Student: How does this nanobody sit on its target, an anti-anti-sigma factor from Pseudonocardia sp. MH-G8?

Target: MSSTHVGDAVVVSLTGVVDMLTAPRLLPAVDDCVTDGRCTLLAVDLRQVTFLASAGLVALMDVREFAEGRGLPFRVVTGDNRRVLRPFEITGIGRAVTVCGSMSEALSAPGRSGS

Starting nanobody: QVQLQESGGGLEQPGGSLRLSCATSGVPLSRLFVGWYRQAPGKQRELVATFLSPDFAQYADFVEGRFTISRDNAKNTVYLQMNGLRPEDTAVYYCHALQLKSRRYGYDNYWGQGTQVTVSS

Tutor: Numbering each chain sequentially, the binder's framework residues Y37, R45, L47 and W111 gather around target D19, M20 and L21. CDR2 meets target F51 and the helix carrying P87, I90 and T91, while CDR3 lies along target A55 to F66. All structures and binding effects here are computed, not measured. Each step mutates the baseline, the best design so far.

Student: What is your verdict on L100I+S102T: a help, a hindrance, or neither?

Tutor: A predicted help, so both mutations enter the baseline. In CDR3, isoleucine rests against target V58 just as leucine does, and neither serine nor threonine at 102 holds a steady contact. The contacts leave this gain unexplained.

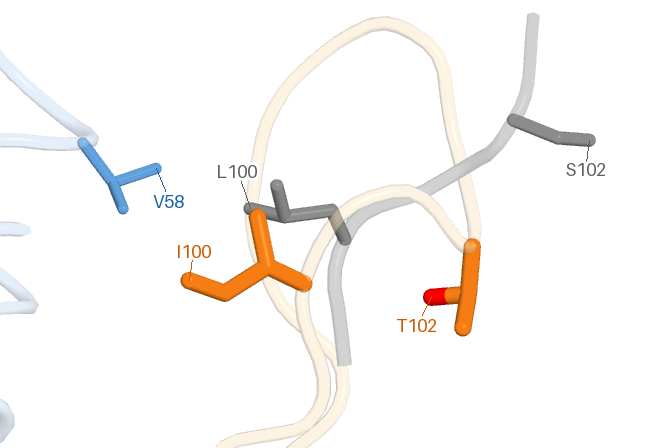
L100I+S102T beside target V58, with old side chains gray, new ones orange and target residues blue. Each close-up shows one of several predicted models, with close polar atoms joined by dashes; the text counts only contacts that most of the models share.

Student: Would Q58S+N109L disrupt binding?

Tutor: Yes, severely, in the prediction, and no reliable pose emerges. Q58 in CDR2 normally touches target F51 and hydrogen-bonds to the backbone of target L52, while N109 in CDR3 meets target M20. Serine may be too short for that bond, but either mutation could be responsible.

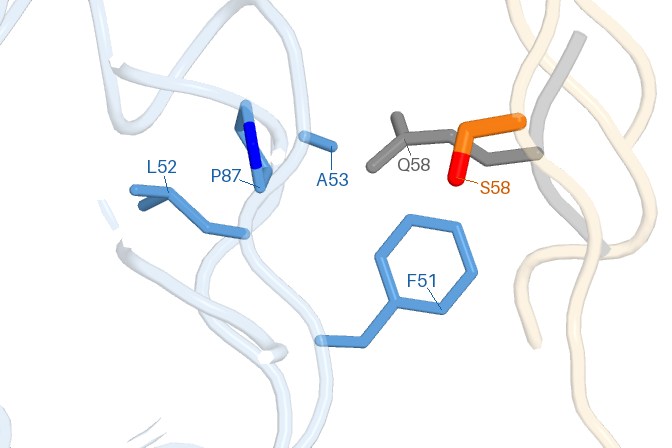
Q58S near target F51, L52, A53 and P87.

Student: Is the L52I variant likely to gain or lose affinity?

Tutor: Likely to lose it. This CDR2 leucine nestles against target P87, I90 and T91. Isoleucine gains target A53 and L57 but gives up I90 and a backbone hydrogen bond to S54. The binder's Q58 also loses its hydrogen bond, suggesting that branching nearer the backbone shifts the fit.

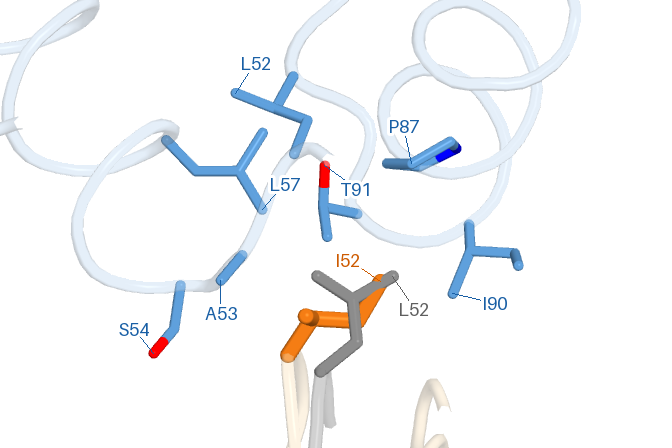
L52I among target A53, S54, L57, P87, I90 and T91.

Student: Will T50R let the binder engage more strongly?

Tutor: No, far less strongly, the model predicts, with no dependable placement. T50 in CDR2 sits against target F51, where a long, charged arginine probably cannot fit.

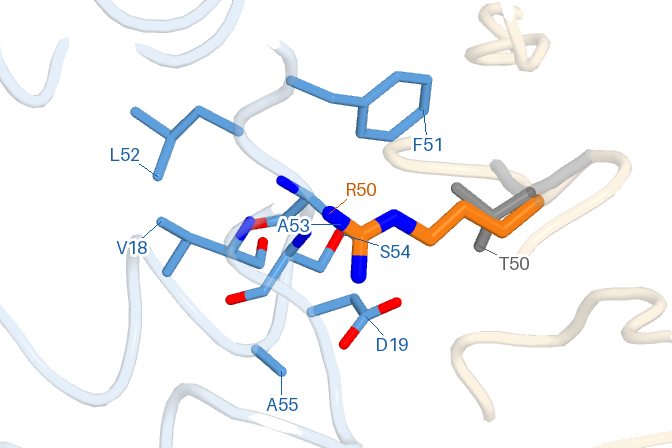
T50R laid onto the baseline pose near target D19, F51 and A53.

Student: Which direction does binding move with L52G?

Tutor: Sharply downward in the prediction, leaving the pose uncertain. Glycine removes the side chain that meets target P87, I90 and T91, presumably emptying a hydrophobic patch and loosening CDR2.

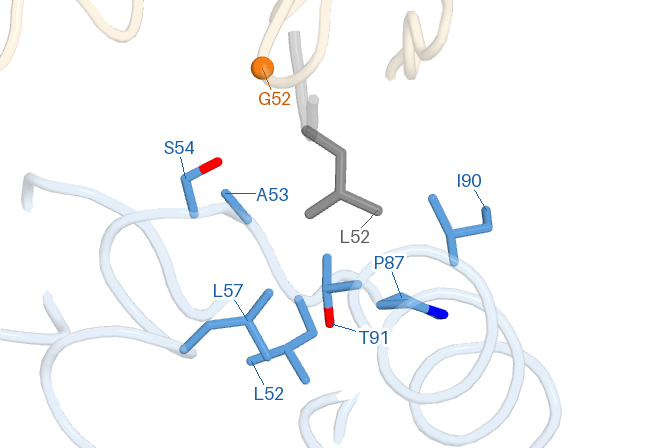
L52G laid onto the baseline pose near target P87, I90 and T91.

Student: Does F56M+Y107V help, hinder, or neither?

Tutor: A large predicted hindrance, without a trustworthy pose. In the baseline, F56 in CDR2 covers target I90, and Y107 in CDR3 spans target M20, A55 and V58. Losing those broad rings may cost packing, though their shares cannot be separated.

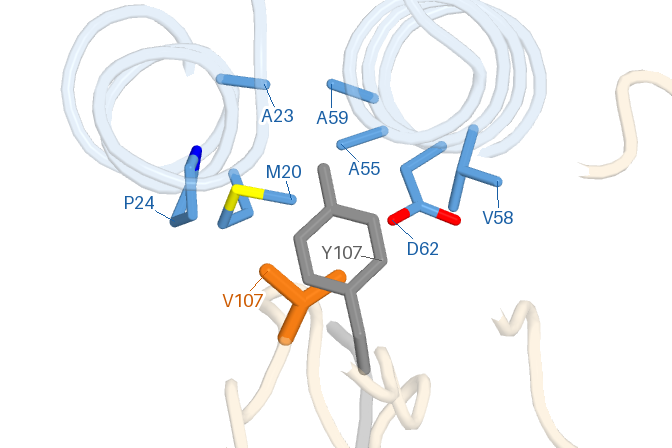
Y107V near target M20, P24, A55 and V58.

Student: Would I100L+R104G disrupt binding?

Tutor: Yes, predicted binding weakens. Leucine still reaches target V58, but glycine removes the salt bridge between CDR3's R104 and target E65. That is a plausible cause, although the reversal at 100 may contribute.

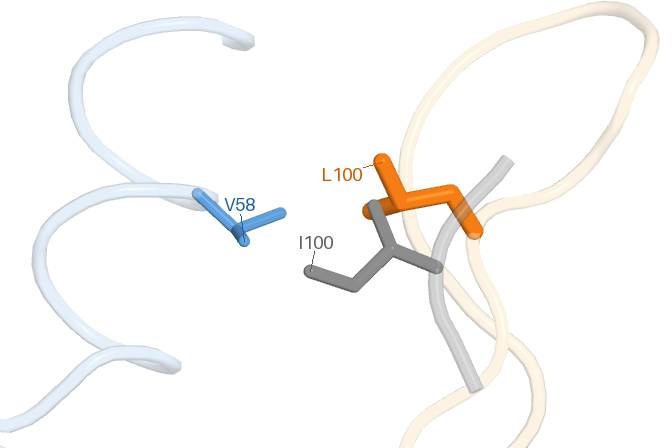
I100L beside target V58.

Student: Assess whether T50A+R104P gains or loses affinity.

Tutor: It is expected to lose a great deal, and its placement is unresolved. Alanine offers target F51 less surface than threonine, while proline cannot pair with target E65 and constrains CDR3. Either could matter.

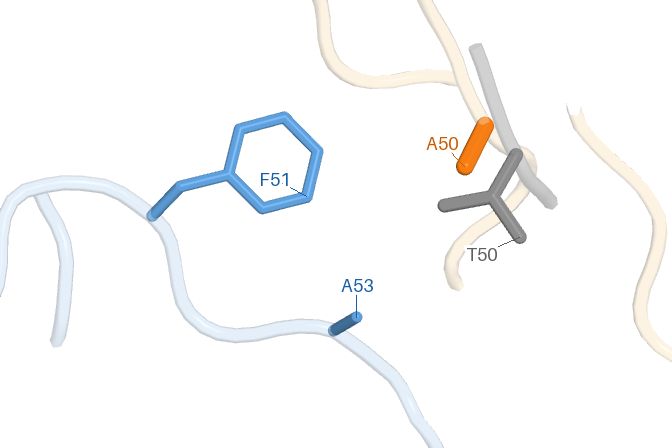
T50A near target F51 and A53.

Student: Will R104I make the binder engage more strongly?

Tutor: No, less strongly, by prediction. Isoleucine only grazes target D62 and E65, and the binder's Y105 loses contact with D62. With the salt bridge gone in a single mutation, the inference is that this acidic patch favors a positive partner.

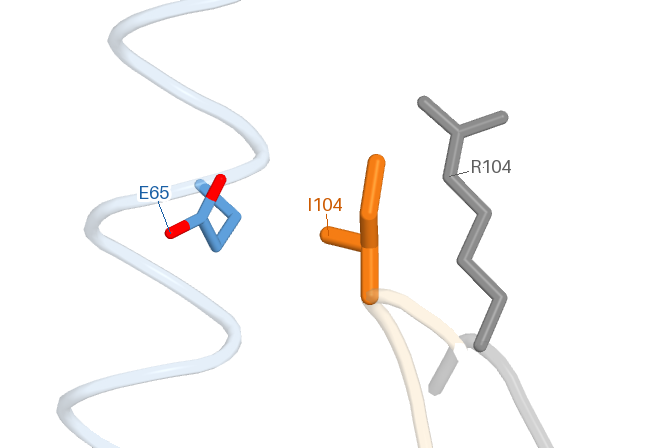
R104I beside target E65.

Student: Which way does binding move with Q58N+L98V?

Tutor: Steeply downward, as computed, with no convincing pose. Both side chains get shorter, so asparagine may miss the backbone of target L52, and valine in CDR3 may fall short of target S54 and A55. Neither is tested alone.

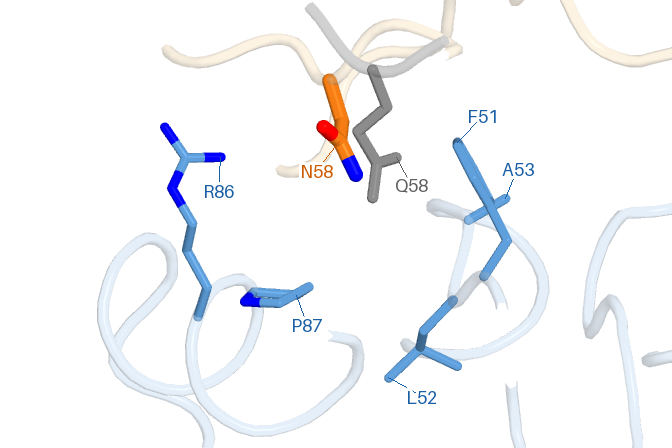
Q58N near target F51, L52, A53 and P87.

Student: And your verdict on N109D?

Tutor: A large predicted help, and it joins the baseline. Aspartate touches target M20 as asparagine does, with no new salt bridge. Elsewhere, the binder's Y105 and Y107 gain hydrogen bonds to the backbones of target F66 and A59, respectively. The charge may act indirectly by settling CDR3.

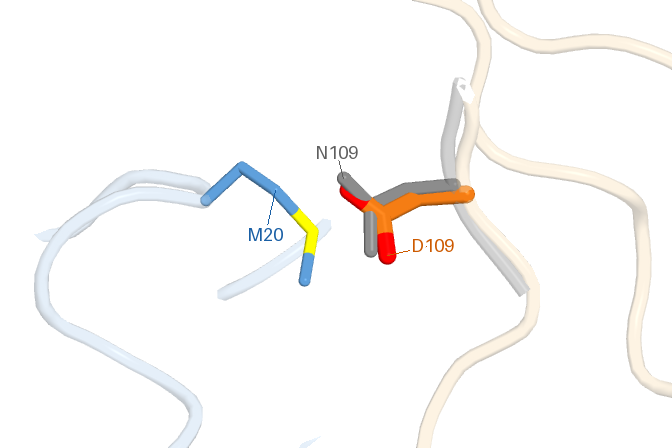
N109D beside target M20.

Student: Would S53G+F56Y disrupt binding?

Tutor: No, predicted binding looks undisturbed, and the baseline stays. Glycine loses only the CDR2 serine's faint touch on target I90. Tyrosine keeps phenylalanine's contacts with target R86 and I90, so either ring seems acceptable.

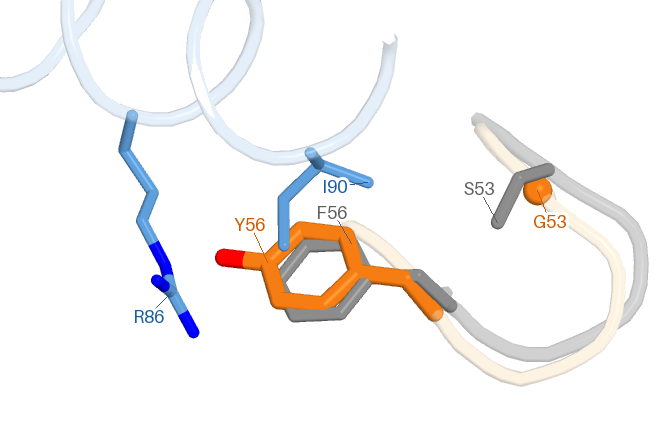
S53G+F56Y near target R86 and I90.

Student: Is Y105W+Y107W likely to gain or lose affinity?

Tutor: Likely to lose it. In CDR3, Y105 meets target L27, D62, E65 and F66, but tryptophan keeps only L27. W107 spreads across more surface, yet both tyrosines' hydrogen bonds to the target backbone vanish, as does the bond from binder G106 to target D62. Extra bulk apparently cannot replace that polar fit.

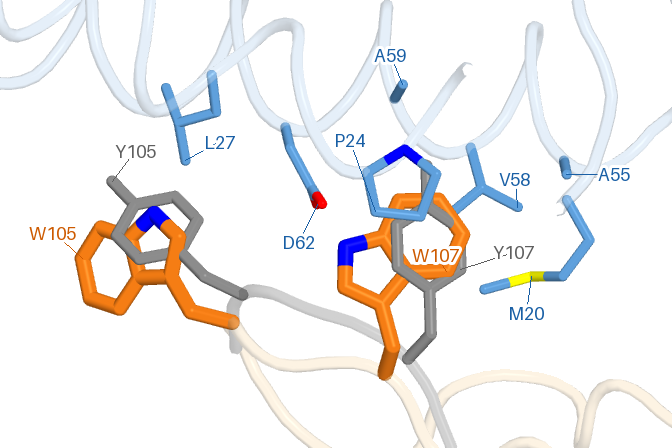
Y105W+Y107W among target M20, P24, L27, A55, V58, A59 and D62.

Student: Will S53T+L98F let the binder engage more strongly?

Tutor: Yes, more strongly in the model, and both are carried forward. Where leucine meets only target A55, phenylalanine also reaches M20, S54 and V58. T53 just brushes target I90 and T91. The ring filling a largely hydrophobic space is the likelier explanation, though it is not isolated.

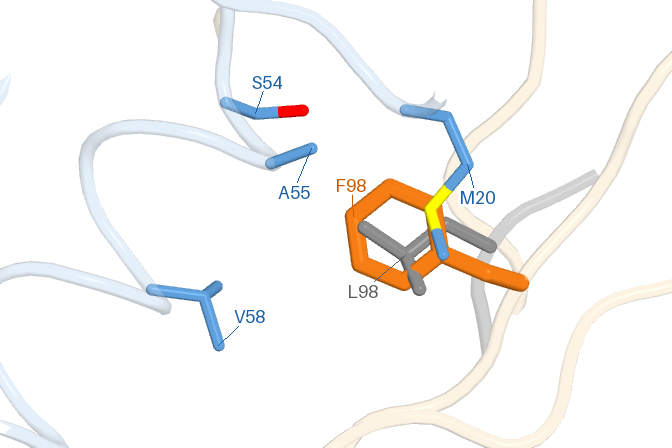
L98F among target M20, S54, A55 and V58.

Student: Which direction does binding move with L52Y+F56Y?

Tutor: Far downward, by prediction. The binder's Y52 hydrogen-bonds to the backbone of target L52, while binder Q58 loses its bond there. Y52 also abandons target I90 and T91, and Y56 gains a hydrogen bond to target R86. Since F56Y seems tolerated alongside S53G, suspicion falls on Y52.

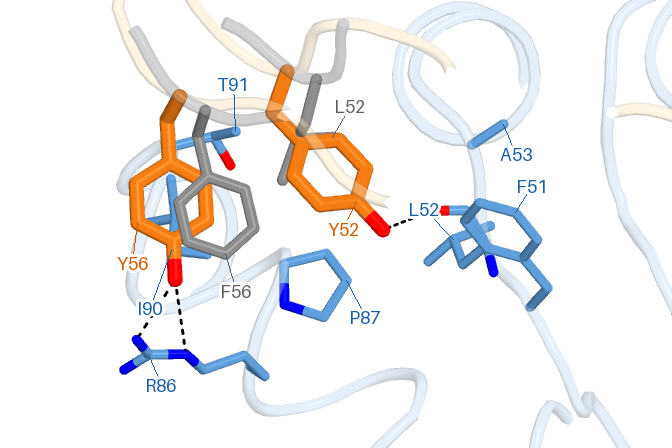
L52Y+F56Y near target L52, R86, P87, I90 and T91.

Student: Is Y59R a help, a hindrance, or neither?

Tutor: Neither, really, in the prediction, so the baseline keeps tyrosine. Both side chains merely skim target F51 from CDR2, which suggests little depends on this position.

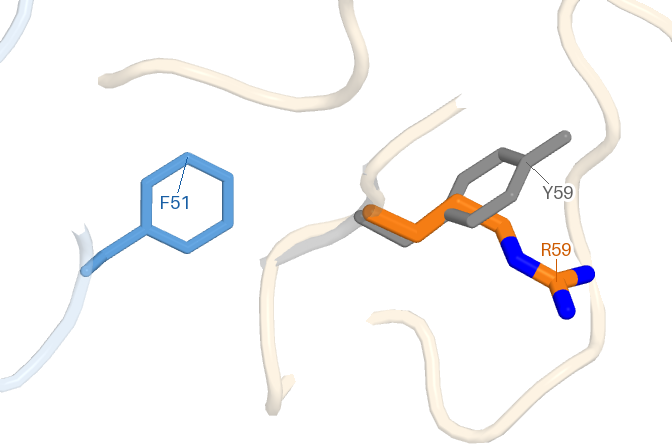
Y59R beside target F51.

Student: Would L52Y+F98I disrupt binding?

Tutor: Yes, the predicted disruption is large. Y52 again trades target I90 and T91 for contacts around target L52. I98 loses target S54 and V58, and the binder's Y107 loses its bonds to the backbones of target A55 and A59. Both mutations may hurt.

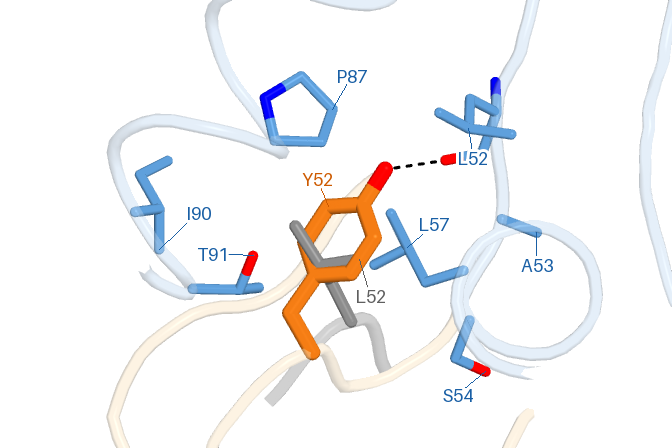
L52Y among target L52, A53, S54, L57, P87, I90 and T91.

Student: Which design comes out best overall?

Tutor: The one carrying S53T+L98F+L100I+S102T+N109D. It is predicted to bind far better than the start, with a confidently modelled interface.

Final nanobody: QVQLQESGGGLEQPGGSLRLSCATSGVPLSRLFVGWYRQAPGKQRELVATFLTPDFAQYADFVEGRFTISRDNAKNTVYLQMNGLRPEDTAVYYCHAFQIKTRRYGYDDYWGQGTQVTVSS

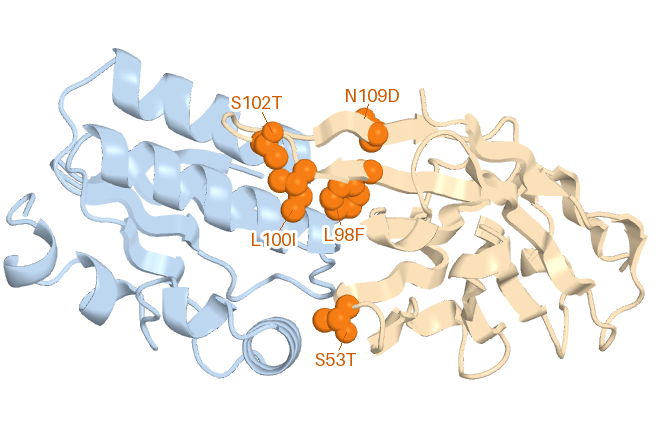
The final complex, with the target pale blue, the binder pale orange and side chains differing from the start as orange spheres.

Student: So what does this target want from a binder?

Tutor: In CDR2, the predictions favor leucine at 52 against target P87, I90 and T91, a phenylalanine or tyrosine at 56 over I90, and compact threonine at 50 beside F51. Glutamine at 58 appears to supply the reach to the target backbone, though it only changes in paired mutations. Position 59 looks more forgiving.

In CDR3, they favor phenylalanine at 98 and isoleucine at 100 near target V58, each arriving with a companion mutation. They also favor arginine at 104 near target E65, tyrosines at 105 and 107 for packing and hydrogen bonding, and aspartate at 109, the clearest single gain. The framework contacts around target D19 to L21 persist but go untested.

The predictions argue against shrinking, rebranching or enlarging the leucine at 52, putting arginine at 50, removing the charge at 104, or swapping both CDR3 tyrosines for tryptophan. Added bulk seems useful only where it fills space while preserving the neighboring hydrogen bonds.